# Shaping a nanobody against a DUF6173 family protein

A phenylalanine in a loop near the C-terminus marks this site on a DUF6173 family protein from Clostridiaceae. Around it lie a polar helix, a pair of glutamates and an arginine.

Target sequence: MELNYLNASGKSAVTGNPPLKEILNAIQAFEQNLEEHQEIALKLGGFGQSLTMFAEEIQCINDNMILFKGVSPHGEACTLIQHISQVNFILAAVPKSRDAETARRIKFMI

Starting nanobody: QVQLVESGGGLVQTGGSLRLSCAASGRTSSLKTVGWFRQAPGKEREFVSSIYLITDLPFYANSVKGRFTISRDNAKNTVYLQMNSLKAEDTAVYYCAAADYSTGGGRYPSQWQYWGQGTQVTVSS

Co-folded model of the target and the binder:
């Protein structure tokens, strides 16, 4: 049986888009180095404030737009939409919530 | 619901090579990462290598970097660990492991849901 796993489920030609692959590689490398109780917070600045979201899913549109889906620190659903040439957020390793059984890991829907 | 079967272990001399295979079956479409751990007698299981299935991005423990290569063959639903320049300290039972999106895998055994039964690698001088 083929390991026709997540390539088929993502249905994306990530390997054919080097800038997208490099962004995903960086996120996956950051995730790989997390401690077991840590998860990723995305942080970016704009309009006088720093915004934080806890990323749960990454999705790509048309090979040049990345959607980051997750929740705010206040529990609100969030989507960050960025063109791959303008990605400018910080990945931060933060402790998971004490109420959470496990730390978040990102579902790559690409 | 995922079964992993390792093969390719055996006895080899120092400096030799082996290729381990991990054949996956069942509900493999939900898998995020596949990796290898090893356990020497009297020691805890330790991370060896892993691969993110969507990007093919590999990771290696420092002790095996430059000597081991993880790869996969989508057509055969199989992940490989090419082990070169083998040393006595590489002697261990090697386990294939897989993780779905909910836990994601990583450097810690608790982050992996599916495990093979292991294949013995013995490196002798």

Every structure and binding outcome here is a prediction, with no affinity measurement behind it. Numbering runs sequentially along each chain, without an antibody scheme. All changes are in the nanobody, and each mutant is built from and compared with the incumbent, the best design so far.

At the start, the nanobody's CDR2 lies along the target's helix, CDR1 reaches target E31 and F108, and CDR3 meets the loop carrying target E35 and E36.

## S29V + K32L + I54V

What do these aliphatic replacements do in CDR1 and CDR2? The mutant is predicted to bind worse. K32 forms a salt bridge with target E31 and a hydrogen bond to the target's I106 backbone, whereas leucine keeps only the packing against target F108. The shorter V54 loses its own contact with that ring, and position 29 has no steady partner either way.

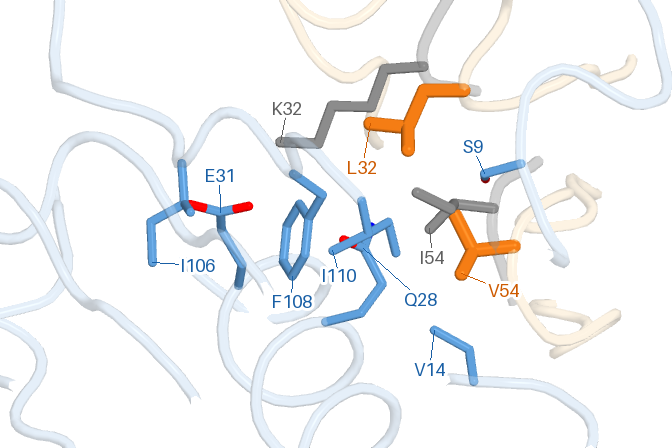
I54V and K32L near target E31, I106 and F108, with old side chains gray, new ones orange and target residues blue. Each close-up shows one of several predicted models, with close polar atoms joined by dashes; only those that persist from model to model count as bonds in the text.

## Y101I + S110Y

How does CDR3 respond to losing one tyrosine and gaining another? It comes out behind in the prediction. I101 still rests against target K107 and adds target M109, while Y110 keeps the hydrogen bond to target E36. The local contacts do not explain the result, though the nanobody repositions and Y52 loses its bond to target E31.

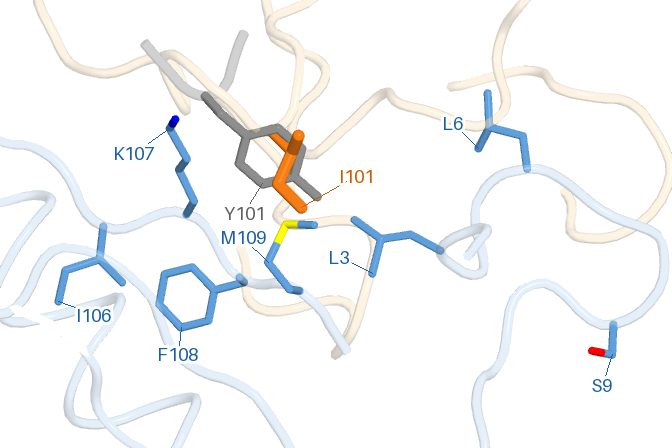
Y101I beside target K107, F108 and M109.

## Y52V + F59L + R107K

What happens with smaller side chains in CDR2 and lysine in CDR3? Together they are predicted to weaken binding. V52 gives up tyrosine's bonds to target Q28 and E31, L59 loses target A29, and the binding position shifts. Lysine at 107 preserves the salt bridge to target E35 but drops arginine's bonds to the target's N33 and L34 backbone.

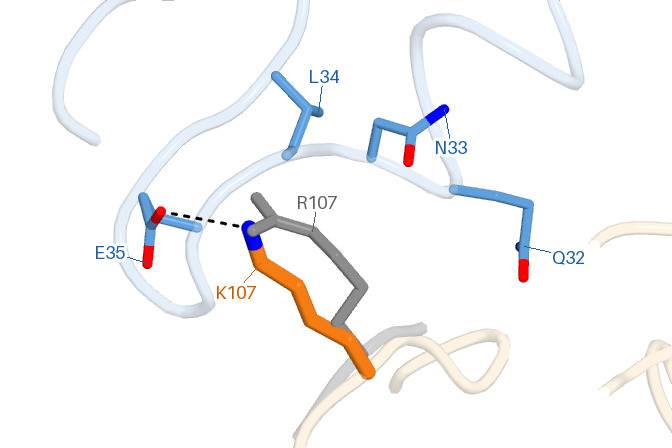
R107K beside target Q32, N33, L34 and E35.

## S29T + F59M + Y108G

How does a mutant with a change in each CDR fare? It falls far behind in the prediction, with no reliable placement on the target. In the incumbent, F59 covers target A29 and Q32, and Y108 hydrogen-bonds to target E35 while lying against E36. Removing both rings may cost too much contact surface.

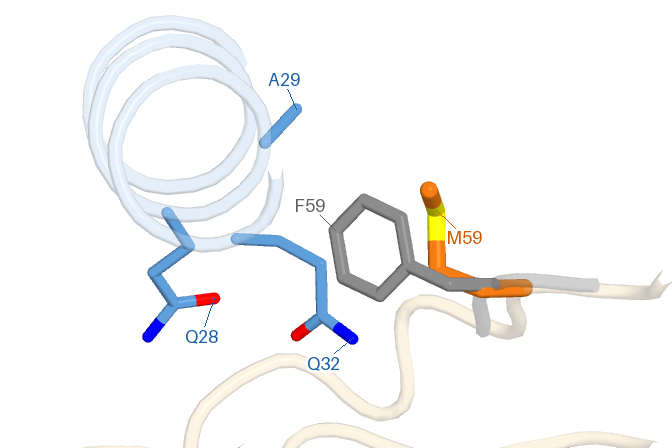
F59M with target Q28, A29 and Q32.

## Y52D + Y101I + R107S

What follows from aspartate in CDR2 and smaller residues in CDR3? The mutant is predicted to bind much worse, and its position is uncertain. Aspartate would put negative charge near target E31, and serine cannot form arginine's salt bridge to target E35. Either could contribute, as could replacing the ring beside target K107.

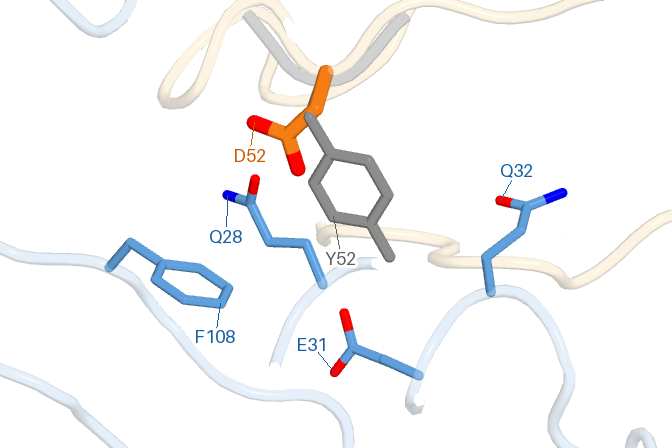
Y52D, laid onto the earlier design's pose, with target Q28, E31 and Q32.

## Y52N + G104F + Y108D

What if two tyrosines give way and a CDR3 glycine gains a ring? The mutant underperforms badly in silico, leaving no trustworthy arrangement to inspect. N52 offers less surface to target Q28, F104 adds bulk where glycine grazed target R105, and D108 would face the like charges of target E35 and E36.

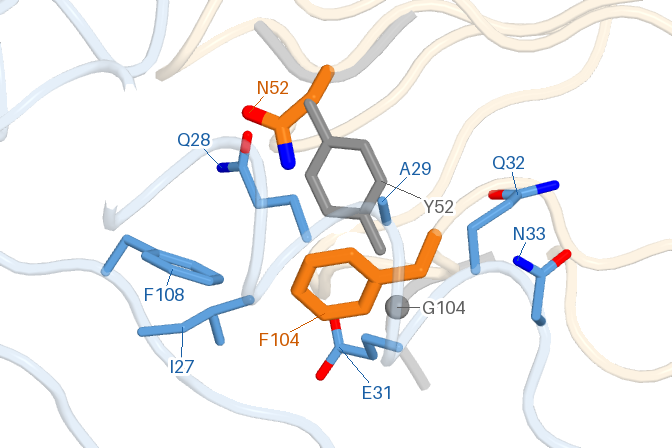
Y52N and G104F, laid onto the earlier design's pose, with target Q28, E31, Q32 and F108.

## R107H + Q111R

What does moving an arginine along CDR3 do? This mutant comes out far ahead in the prediction and becomes the incumbent. Q111 simply rested against target E36, whereas R111 reaches the target's A103 backbone with a hydrogen bond and lies against target R105, despite their like charges.

H107 hydrogen-bonds to target Q32 but surrenders the salt bridge and backbone bonds. R111's new reach therefore seems the likelier source of the gain, although the changes are not separated. Elsewhere, T55 switches its hydrogen bond from target Q28 to N25, and Y52 loses its bond to target E31.

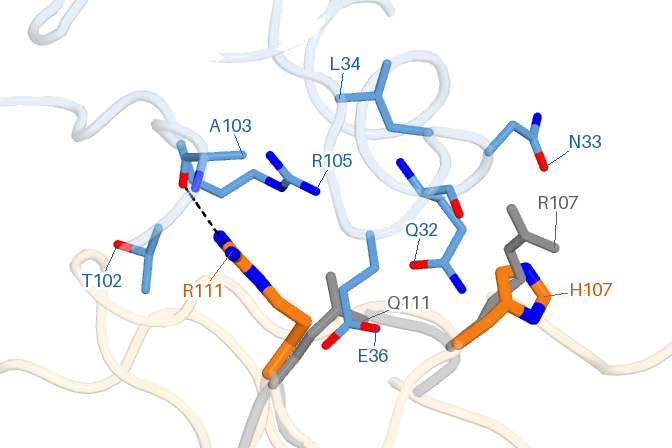
R107H and Q111R with target Q32, E36, A103 and R105.

## Y52F + H107R + Q113A

What about removing a CDR2 hydroxyl, restoring arginine and trimming position 113? The combination is predicted to strengthen binding, so it is carried forward as the incumbent. Y52 was touching only target Q28, while F52 also nestles against target L24 and F108, greasy neighbours that plausibly suit a nonpolar ring.

R107 regains the salt bridge to target E35 and bonds to the target's backbone from Q32 to L34. Position 113 makes no steady contact before or after. The credit cannot be divided among the changes.

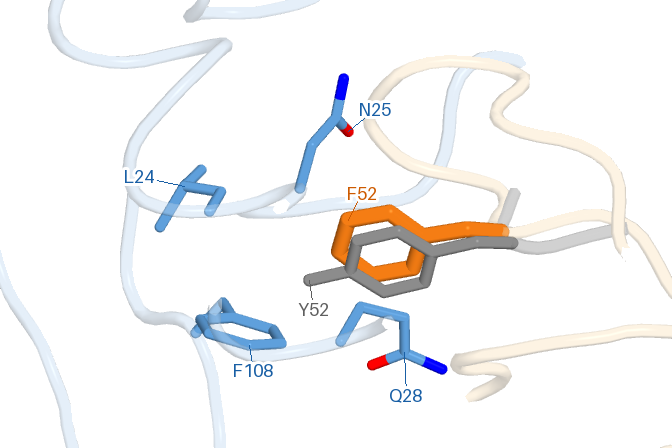
Y52F among target L24, N25, Q28 and F108.

## T55M + S110H + R111K

How do methionine in CDR2 and histidine and lysine in CDR3 perform? They are predicted to destabilize the complex severely, and no dependable binding position emerges. The incumbent's T55 and S110 use small hydroxyl groups to bond to target N25 and E36, respectively. Its R111 now bonds to the target's backbone at both E36 and A103, which lysine's single amino group may struggle to reproduce.

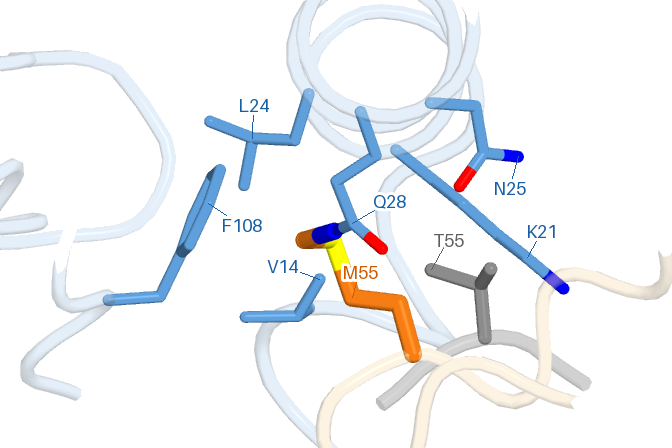
T55M with target K21, L24 and N25.

## K32N + R107K

What comes of replacing basic residues in CDR1 and CDR3? The pair is predicted to weaken binding. N32 loses the links to target E31 and I106 and only brushes target F108. Lysine at 107 again keeps the salt bridge without the backbone bonds, suggesting that charge is only part of arginine's role.

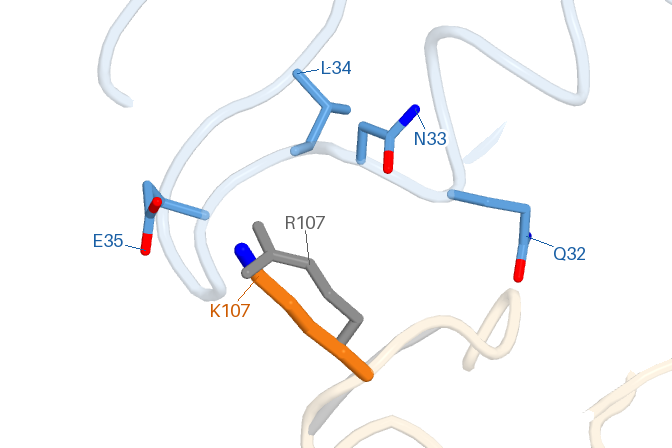
R107K next to the target's Q32 to E35 stretch.

## R107T + Y108N

How do small polar residues serve at these adjacent CDR3 positions? The mutant underperforms in silico. T107 merely skims target Q32, and N108 trades tyrosine's packing and bond to target E35 for a bond to target E36. R111 gains a salt bridge to target E36, apparently too little compensation.

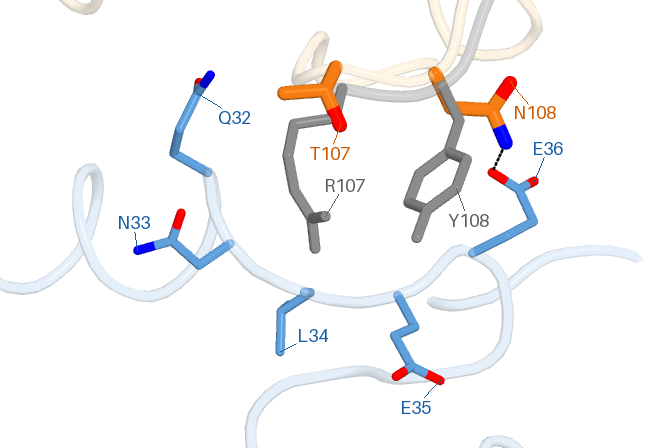
R107T and Y108N with target Q32, E35 and E36.

## L31P + L53V + Y108V

What do compact nonpolar residues do across the CDRs? This design is predicted to bind worse. Positions 31 and 53 exchange faint contact with target Y5 for contact with target L6. V108 still touches target E36 but has no hydroxyl for target E35, and neighbouring R107 loses some backbone bonds.

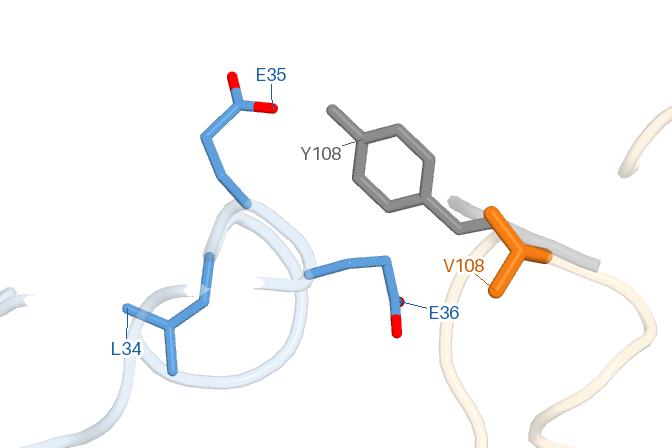
Y108V beside target L34, E35 and E36.

## G104S + Y108P

What is the effect of serine and proline in CDR3? The mutant lands far behind in the prediction. S104 makes fuller contact with target R105, but P108 loses target E35 and scarcely reaches E36. The nanobody shifts, and K32, F52 and R107 all lose contacts, perhaps because the changes constrain the loop's backbone.

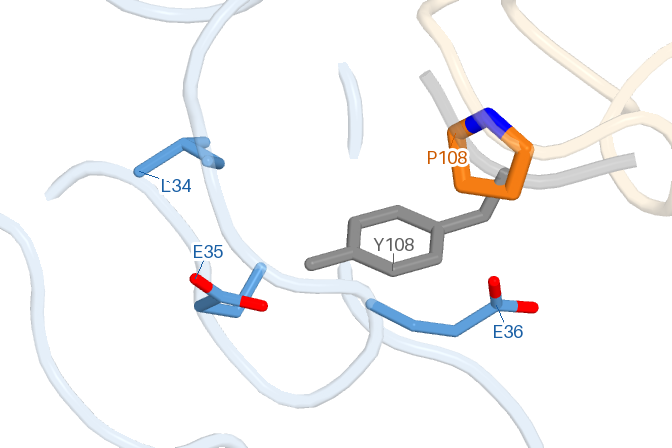
Y108P beside target L34, E35 and E36.

## K32N + R107K + R111E

What happens when a CDR3 charge reversal joins an earlier pair of changes? The mutant is predicted to bind much worse. The losses at 32 and 107 recur, and the nanobody moves. E111 forms a salt bridge with target R105 but lacks arginine's backbone bonds.

K32N + R107K alone fall less far behind, which points to R111E as an added cost in this background. Those backbone bonds may matter more than matching the nearest charge.

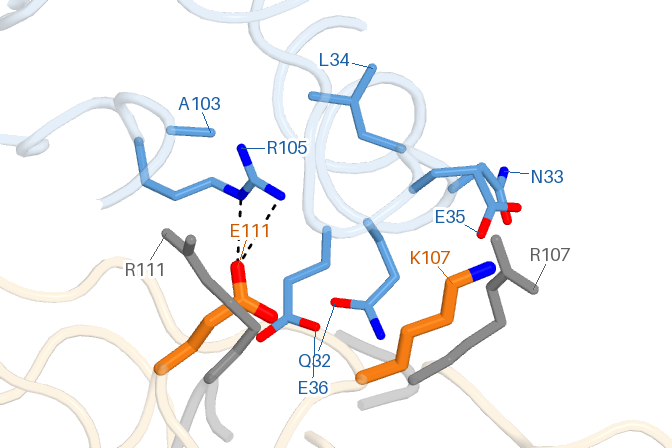
R107K and R111E with target E35, E36, A103 and R105.

## T55M + R107Q

How does methionine in CDR2 combine with glutamine in CDR3? The pair is predicted to destabilize the complex. M55 keeps contact with target K21 but loses the hydrogen bond to target N25. Neutral Q107 bonds to target N33 and forms no salt bridge. The nanobody also settles differently, with F52 leaving target L24.

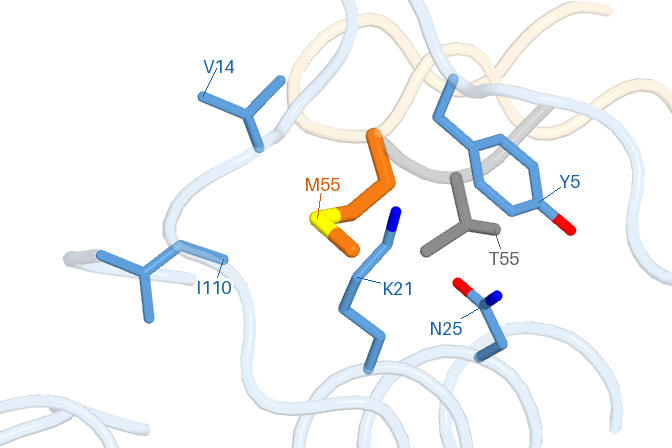
T55M near target V14, K21 and N25.

## I54M + R107K + R111D

What does aspartate at 111 do alongside methionine and lysine? The mutant underperforms by a wide margin in silico. M54 retains target V14 and F108 and adds I110, but loses target Y5 and the backbone bond to target S12. Lysine at 107 keeps only its salt bridge, and short D111 hardly reaches target E36 or R105. New contacts near the target's N-terminus seem unable to offset this.

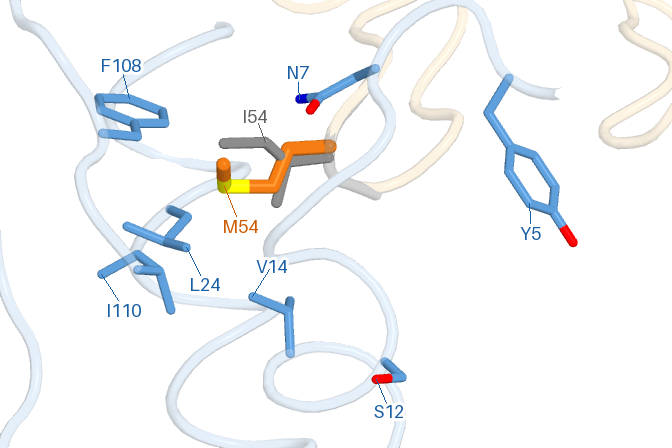
I54M among target Y5, S12, V14, F108 and I110.

## S29D + T55I + S110N

What results from two serine replacements and an isoleucine in CDR2? They are predicted to weaken binding sharply. D29 only grazes target M1, and N110 keeps the bond to target E36. I55 adds contact with target V14 and L24 but cannot hydrogen-bond to target N25. It may also displace F52, which loses target L24, while R107 and R111 each lose a contact.

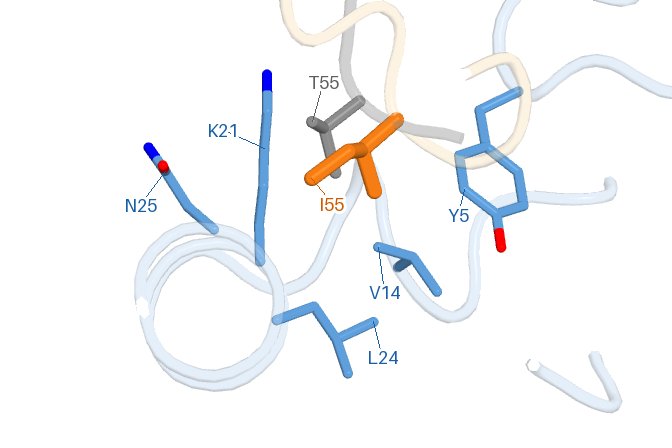
I55 replacing threonine among target V14, K21, L24 and N25.

## The design and its target

The best design carries Y52F + Q111R + Q113A relative to the start. It is predicted to bind much better, with a confidently modelled interface.

Final nanobody: QVQLVESGGGLVQTGGSLRLSCAASGRTSSLKTVGWFRQAPGKEREFVSSIFLITDLPFYANSVKGRFTISRDNAKNTVYLQMNSLKAEDTAVYYCAAADYSTGGGRYPSRWAYWGQGTQVTVSS

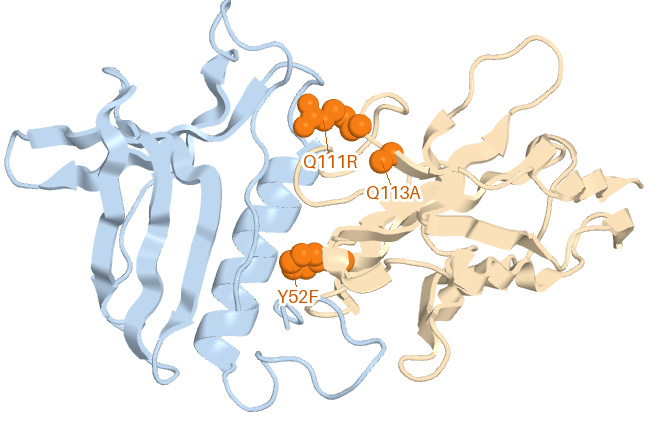
The final complex, with the target pale blue, the nanobody pale orange and side chains that differ from the start as orange spheres.

Since every mutant combines changes, preferences at individual positions remain inferences. In CDR1, the predictions favor K32, long enough to reach both target E31 and the target's I106 backbone. In CDR2, they favor a nonpolar ring at 52 against target L24 and F108, isoleucine at 54 by target V14, a small hydroxyl at 55 for target N25, and F59 along the helix.

In CDR3, they favor arginine at 111 for bonding to the target's backbone, even beside target R105. Arginine at 107 combines backbone bonds with a salt bridge to target E35, though histidine there also appears in a design with a large predicted gain. Y108 and S110 supply hydroxyls for target E35 and E36, and Y101 rests against target K107.

The predictions discourage acidic residues at 111, non-aromatic replacements at 52 or 108, larger nonpolar residues at 55, and treating lysine as interchangeable with arginine.